Editing a nanobody against heptosyltransferase I

A histidine on a surface loop of bacterial heptosyltransferase I marked the site studied here, offering a binder both a ring to lean against and a partner for hydrogen bonding. The binder was a nanobody, an antibody domain with three binding loops, CDR1 to CDR3. All structures and outcomes described here were computed, not measured.

Target sequence: MLGPLGIKISAEQILNKKPFLFFNNENPQIYDFLHNDRKNIVLVVGSSWDSKNYPADKFVKIALALQQNCLVVWGSEQEREKADWMSAQSGNIQVMPRLDLNSLKALIARADLLIGNDSGPTHMAWALNRPSITIFGPTPIRMAYQTSINKVVKSSSIVNPYKLNRQDDSIKDIDENEVIELAKTLLHE

Starting nanobody: EVQLLESGGGLVQAGDSLRLSCAASGRTVVIKIVGWFRQAPGKEREFVAAIRLFNGYTYYADSVKGRFTISRDNAKNTVYLQMNSLKPEDTAIYYCAAIVRYYFDDVDDESNYDYWGQGTQVTVSS

Modelled complex:
């Protein structure tokens, strides 16, 4: 994440940063989906590779266990189909409309927690000072800044950052109870 | 698989109130939105109100804003339409309908509703 850009960020800057992503003119429809009396949790179900994707059925188990307002974001048609399937399993799982970057930032800024794959939307939580859980399989966890509110859950596979294995499906083996318990801690449940 | 049953219709005077109910049964499908539509004699069916069941967010046609209130009782699987300050122009058959999918944004578009009740008559005399 930092190496290709040549940017160095100190440990002090990571721990004490201010929110630095901004948005305006967002799609006002996003606010129709928020819940006033429950936590709003964004689920990031897609990524650049299939093997980076935590299974949809396990996301559903997480949503059912937490019983909060779960808001699924998606980018591709395949991701939308998975989101629709998840939403059909429970009333507390909502599928967001397709969001541009500005609207996505606005949604994340209002979220109490993000749970998702190693992908851009999940990492935006750090930039917006929102709690998050990033779920890792075949990619190195150094892609995420870990803080007191930005946590990772990694499969047991060994990752060679210089020779990534796109067929490493170990993310599918991550027990959803591990994610559920961490989420409860971050939501101060 | 979902059955919707409207009730509460009837004959009233202008200025009166009525409360319509929409009870859902036989559910093997998760309902996300319940809407009310109405059809007056000789006219096309038109949107009245809708509610998102999980968070309670509501939508109203301009013609009923401030007079009608849509609400839900999730424990009873029932949605209500409280109709106050009724006018002869509100005379219609009122239908409840349900959306089970989320990728359509237009809650006022009847083509997005997957399940429909049989309707209940509301008649407002002058």
């Amino acid at each position: 994440m930092l190496g290709p850009l040549g940017i160095k960020i100190s440990a002090e800057q990571i721990l004490n940063k201010k929110p630095f992503l901004f948005f305006n003119n967002e799609n006002p429809q996003i606010y129709d989906f928020l819940h006033n009396d429950r936590k709003n949790i964004v689920l990031v179900v897609g990524s650049s590779w299939d093997s980076k994707n935590y299974p949809a059925d396990k996301f559903v188990k997480i949503a059912l266990a937490l019983q909060q307002n779960c808001l699924v974001v998606w980018g591709s048609e395949q991701e939308r189909e998975k989101a629709d399937w998840m939403s059909a399993q429970s009333g507390n799982i909502q599928v967001m409309p397709r969001l541009d970057l500005n609207s996505l930032k606005a949604l994340i800024a209002r979220a109490d927690l993000l749970i998702g794959n190693d992908s851009g939307p999940t990492h935006m939580a750090w930039a917006l000072n929102r709690p998050s859980i990033t779920i890792f399989g075949p990619t190195p966890i150094r892609m995420a800044y870990q803080t007191s509110i930005n946590k990772v859950v990694k499969s047991s596979s060994i990752v060679n950052p210089y020779k990534l294995n796109r067929q490493d499906d170990s993310i599918k083996d991550i027990d959803e109870n591990e994610v559920i318990e961490l989420a409860k801690t971050l939501l101060h449940e | 698989e979902v059955q919707l049953l409207e009730s509460g219709g009837g004959l009233v005077q202008a200025g009166d109130s009525l409360r319509l109910s929409c009870a859902a049964s036989g559910r093997t499908v998760v309902i996300k939105i319940v809407g009310w539509f109405r059809q007056a004699p000789g006219k096309e069916r038109e949107f009245v109100a809708a509610i998102r069941l999980f968070n309670g967010y509501t939508y109203y046609a301009d013609s009923v804003k401030g007079r009608f209130t849509i609400s839900r009782d999730n424990a009873k699987n029932t949605v209500y339409l409280q109709m106050n300050s009724l006018k002869p122009e509100d005379t219609a058959i009122y239908y409840c309908a349900a959306i089970v999918r989320y990728y359509f944004d237009d809650v006022d578009d009847e083509s997005n509703y997957d399940y429909w009740g049989q309707g209940t008559q509301v008649t407002v005399s002058s």

Residues are numbered sequentially along each chain, without an antibody numbering scheme. At the start, the histidine, target H35, lay against binder F54 and N55 of CDR2. In the same loop, R52 met target F33, while Y57 and Y59 hydrogen-bonded to target D32. From CDR1, V30 rested on target S90, and K32 bonded to the backbone of target S87, S90 and I93. From CDR3, Y102 and Y103 touched target V95 and R80, respectively. Each trial edited the parent sequence, meaning the best nanobody so far, and was compared with it.

Trial 1 made R52K/N55D in CDR2, and the model output was greatly impaired binding, with no reliable placement of the nanobody. Binder R52 had lain against target F33, and N55 had bonded to the backbone of target D32 and L34. Aspartate cannot donate hydrogen bonds as asparagine does, and target D32 might repel it, though the lysine could share the blame.

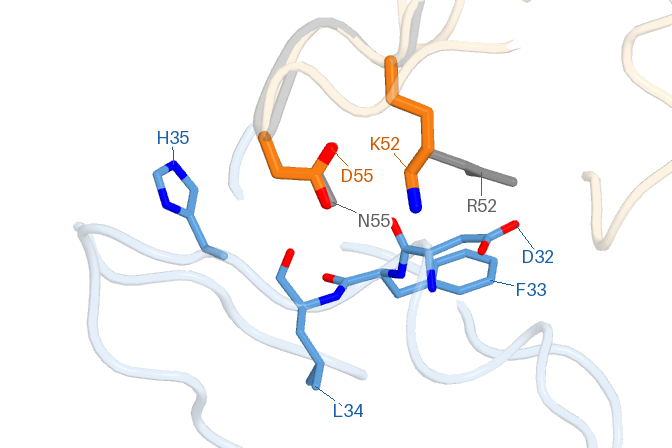
R52K/N55D laid onto the parent's pose near target D32, F33, L34 and H35, with old side chains gray, new ones orange and target residues blue. Throughout, dashed lines are the polar contacts of just the one model drawn; only those that persist from model to model count as bonds in the text.

Assuming the binder acquired V30F/N55S, as in trial 2, the complex was predicted to be far less stable. Again no dependable pose emerged. Serine may be too short to reach the target backbone that binder N55 held, or phenylalanine too bulky beside target S90.

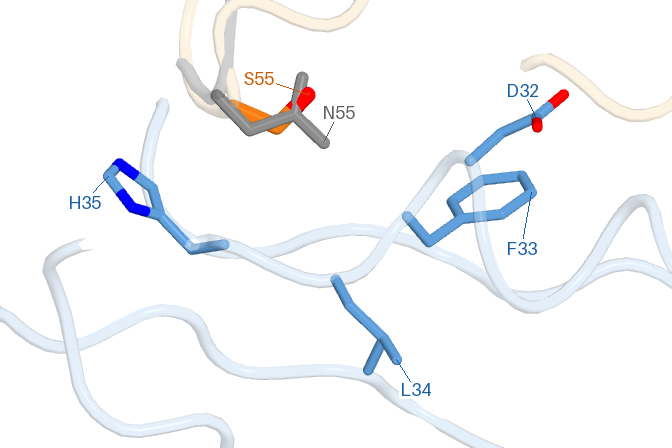
N55S beside target D32, F33, L34 and H35.

If tested, F54W/Y57N of trial 3 was expected to come out behind the parent sequence. Binder W54 kept the phenylalanine's contacts, added a hydrogen bond to target N69 and reached target Q94. Binder N57, however, bonded only to the backbone of target D32 and gave up the tyrosine's packing. That loss may have outweighed the gains, although neither edit was tried alone.

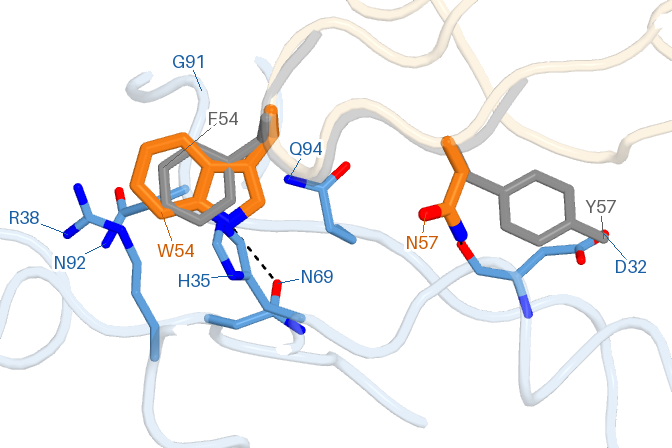
F54W/Y57N among target D32, H35, R38, N69 and Q94.

Under I33L/Y57K/V107P, in trial 4, predicted binding was better. Binder K57 replaced the tyrosine's hydrogen bond to target D32 with a salt bridge, a natural match for an acidic side chain. Binder positions 33 and 107 had no lasting target contact before or after, but may have influenced loop shape: in CDR3, Y103 now reached target M96 and P97, and the D105 backbone bonded to target Q29. The credit could not be divided, and all three edits entered the parent sequence.

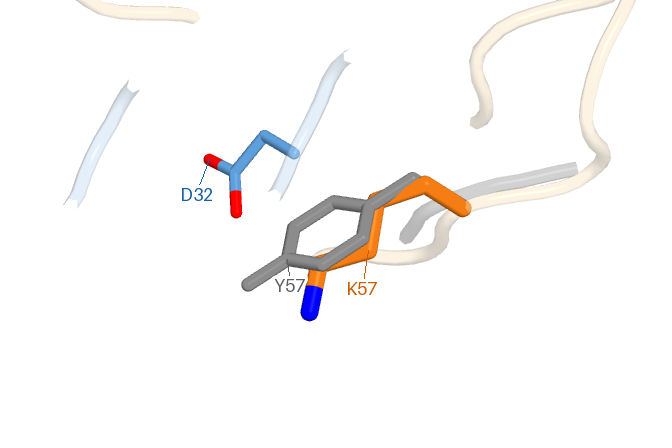
Y57K beside target D32.

It was through V30R/F54N/Y102W that trial 5 modified the binder, and its predicted affinity fell sharply. The ring of binder F54 had nestled among target H35, R38, Q68, N69, G91 and N92. Asparagine kept the backbone bond to target H35 and bonded to N69, but lost that broad packing, a plausible cause of the fall. Meanwhile, binder R30 only grazed target A88, and W102 traded target S87 and A88 for W74 and R80.

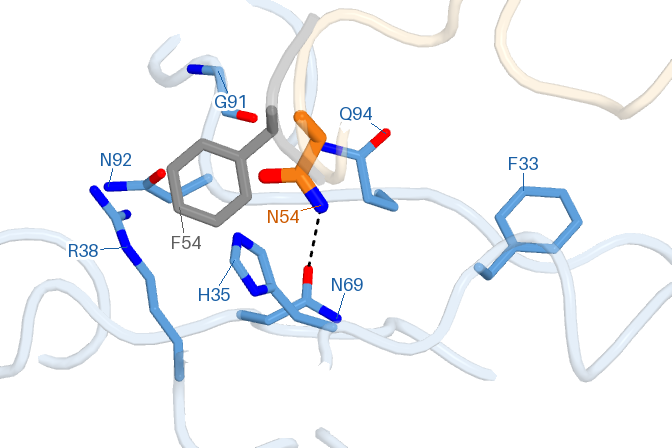
F54N among target H35, R38, N69, G91, N92 and Q94.

For K32L/F54N/Y103R in trial 6, the model reported severely impaired binding and found no trustworthy pose. Leucine cannot supply the hydrogen bonds that binder K32 gave to the target backbone. The other edits removed the ring at binder position 54 and the tyrosine lying on target W74, M96 and P97, so several causes were possible.

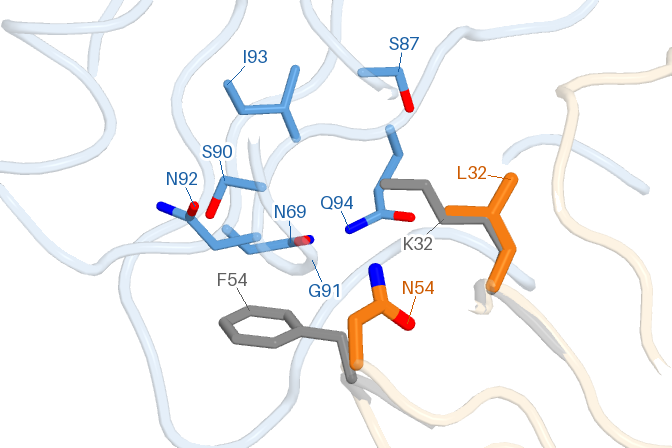
K32L and F54N laid onto the parent's pose near target N69, S87, S90 and I93.

With F104W acquired in trial 7, the complex was predicted to be about as stable as before. Binder F104, in CDR3, had only brushed target Q29 and F33, and the tryptophan found no consistent partner. The larger ring apparently added little while it lay unused, and the edit was not kept.

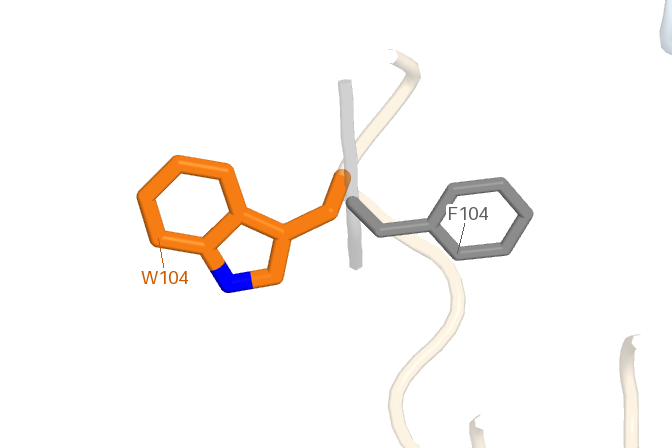
F104W, with no target residue near enough to draw.

Put to a test, D106S/S111D of trial 8 was expected to finish roughly level with the parent sequence. Binder D106 had scarcely reached target Q29, and neither new CDR3 residue engaged the target. Moving a negative charge between these peripheral positions seemed to matter little, and the parent sequence stood.

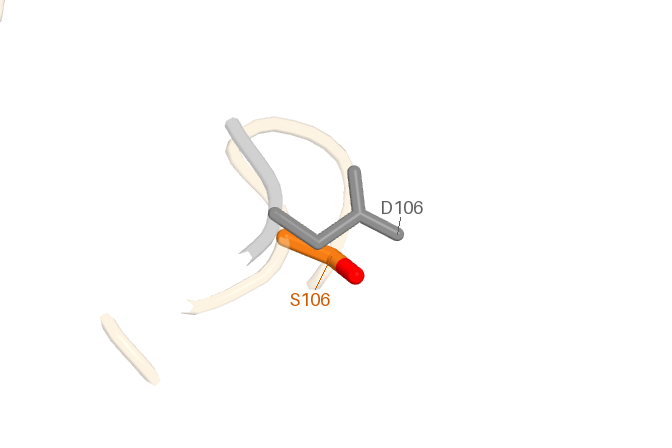
D106S, with no target residue within drawing range.

Under V29F/F54N/F104W, in trial 9, modelled binding was much worse. Binder F29 gained a backbone hydrogen bond with target G91, and W104 settled against target Q29, F33 and P97. Yet N54 again lost the phenylalanine's packing, while binder V30 left target S90 and binder Y103 left target M96 and P97. Every variant carrying F54N had now fared badly, which suggested, without isolating it, that the ring mattered.

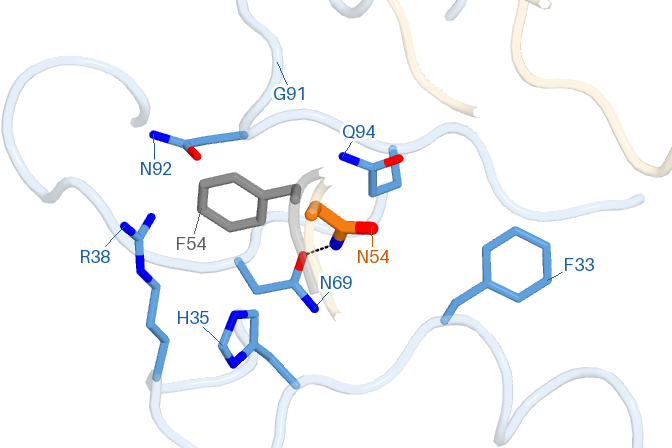
F54N with target F33, H35, R38, N69, G91 and N92.

Trial 10 modified the binder through Y102M/D105G, and its computed affinity rose. Binder Y102 had pressed against target D84, S87, A88 and V95, whereas methionine only skimmed S87 and V95. G105 lost the bond to target Q29, and binder F104 took over from Y103 against target P97. These contacts did not explain the gain, though a slimmer side chain and a flexible glycine might have eased strain in CDR3. Both edits were carried forward.

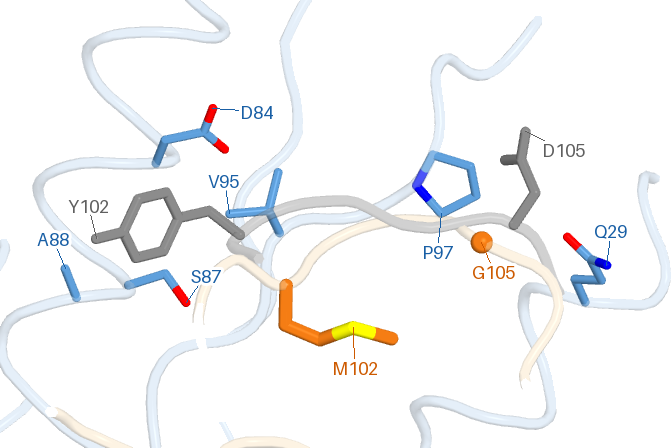
Y102M/D105G near target Q29, D84, S87, A88, V95 and P97.

Model output for K32H/F54Y/F104L, trial 11, showed heavily impaired binding, without a credible pose. Histidine is shorter than lysine and mostly uncharged, so it probably could not replace binder K32 against the target backbone. The added hydroxyl at binder position 54, or the loss of the F104 ring from target P97, could also have contributed.

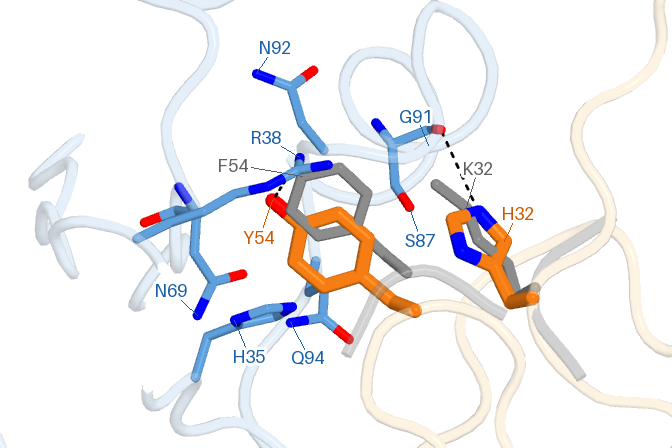
K32H and F54Y near target H35, R38, N69, S87 and G91.

Once the binder acquired M102E, in trial 12, the predicted complex was far less stable. Methionine had lightly touched target S87 and V95, while glutamate lay against the nonpolar target F33 and P97. Binder K32 also lost its packing with target S87 and its bond to the S90 backbone. This lone edit suggested that a negative charge was costly in such greasy surroundings and could disturb a neighbouring loop.

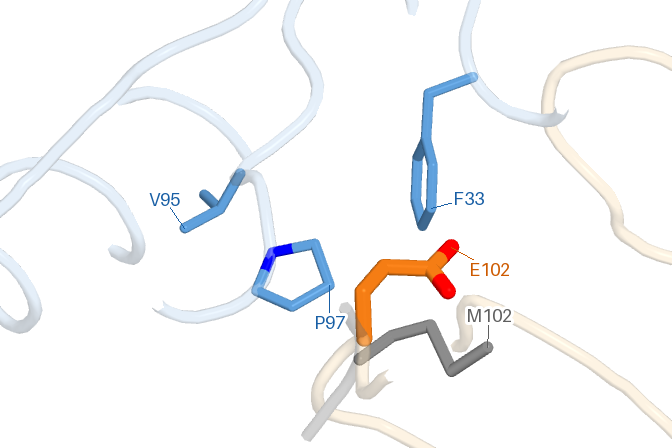
M102E near target F33, V95 and P97, with the old binder laid onto the new pose.

If tested, V30G/K32L of trial 13 was expected to trail the parent sequence by a wide margin. The nanobody could not be placed with confidence. Glycine removed the side chain resting on target S90, and leucine removed the charged amine that bonded to the target backbone near the end of a helix. Exposed carbonyls there suit lysine, which may explain why every variant lacking K32 fared badly, though each carried other edits.

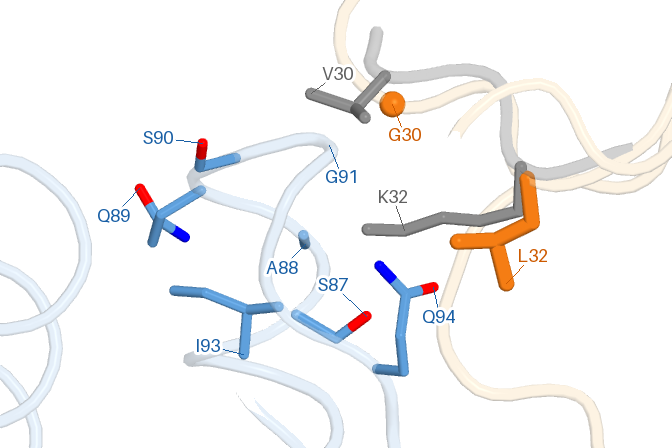
V30G/K32L laid onto the parent's pose near target S87, A88, S90 and I93.

Under F104W, in trial 14, binding was predicted to be better. Where phenylalanine had rested only on target P97, tryptophan fitted among target F33, W74, R80, V95, M96 and P97. Its ring NH, which phenylalanine lacks, bonded to the backbone of target V95, and its own backbone bonded to target Q29. The same edit had been neutral in trial 7, before Y102M/D105G, so that pair presumably helped the larger ring seat fully. W104 joined the parent sequence.

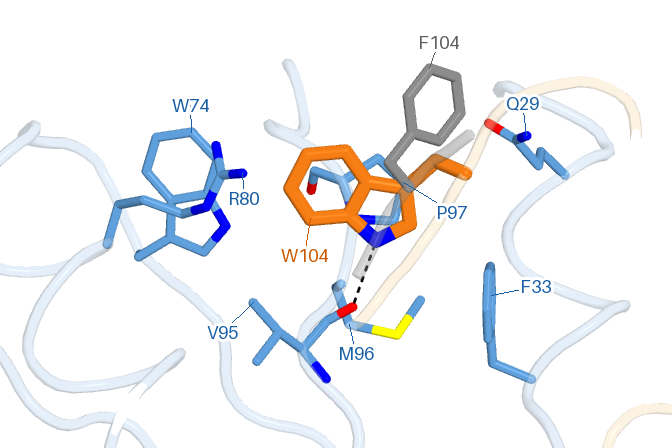
F104W among target Q29, F33, W74, R80, V95, M96 and P97.

Through R27K/V29Q, trial 15 modified CDR1, and predicted affinity dropped steeply. Binder position 27 stayed clear of the target, while Q29, unlike the valine, faintly touched target A88, S90 and G91. Binder V30 slid from target S90 to A88, and binder M102 lost the contacts it had by then made with target F33 and Q94. The harm may have been indirect, as the edited residues' own contacts did not account for its size.

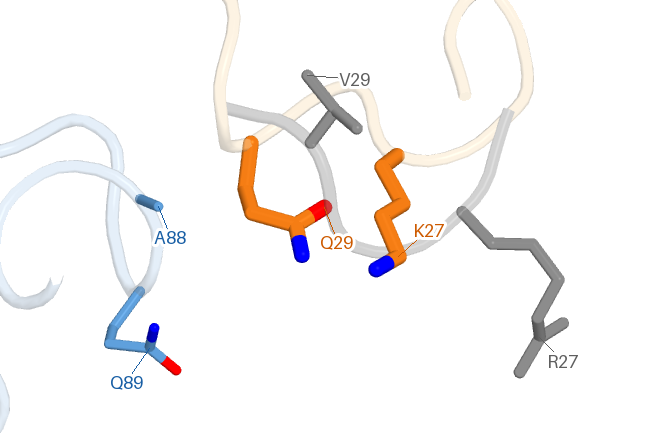
R27K/V29Q near target A88 and Q89, with the old binder laid onto the new pose.

Given V29Q/Y103E, in trial 16, the complex was expected to be less stable. Binder Y103 had hardly touched target F33, whereas glutamate formed a salt bridge with target R80, and Q29 again made only glancing contact. The pose shifted, however, separating binder V30 from target S90 and moving binder K32 from target S87 toward Q94. The new charge pair apparently did not repay that disturbance, and the edits were dropped.

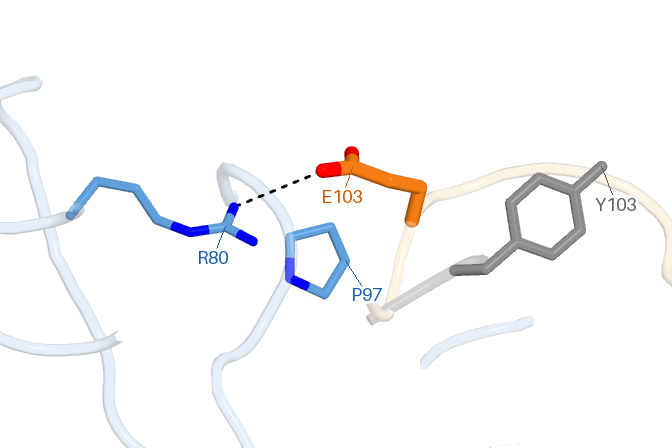
Y103E near target R80 and P97, with the old binder laid onto the new pose.

The best design overall came from trial 14. It carried I33L/Y57K/Y102M/F104W/D105G/V107P and was predicted to bind far better than the start, with a confidently modelled interface.

Final nanobody: EVQLLESGGGLVQAGDSLRLSCAASGRTVVIKLVGWFRQAPGKEREFVAAIRLFNGKTYYADSVKGRFTISRDNAKNTVYLQMNSLKPEDTAIYYCAAIVRMYWGDPDDESNYDYWGQGTQVTVSS

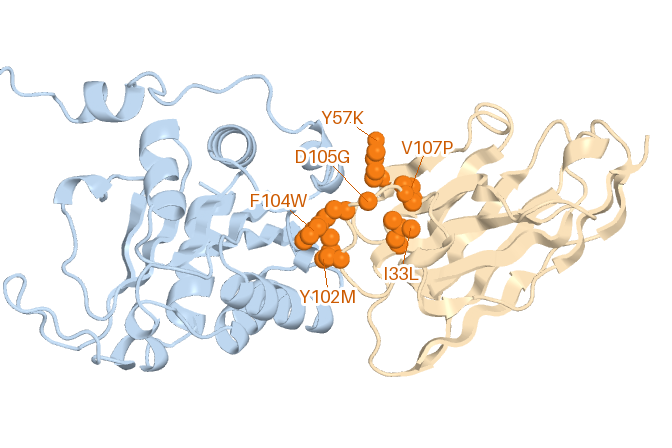
The whole final complex, with the target pale blue, the binder pale orange and side chains that differ from the start as orange spheres.

The predictions favored an interface carried by all three loops. In CDR1, they favored lysine at 32 for the backbone of target S87, S90 and I93, with V30 alongside. In CDR2, they favored phenylalanine at 54 against target H35 and its neighbours, asparagine at 55 for the backbone of target D32 and L34, and lysine at 57 opposite target D32, supported by binder R52 and Y59. In CDR3, they favored tryptophan at 104 in the largely nonpolar patch around target F33, W74 and P97, when accompanied by methionine at 102 and glycine at 105.

The clearest thing to avoid was glutamate at binder position 102. Replacing binder K32, F54 or N55, or changing V29 or V30, also went with poorer predictions, though always in combined edits. Above all, the predictions favored keeping the CDR1 and CDR2 contacts intact over gaining a new hydrogen bond or salt bridge at their expense.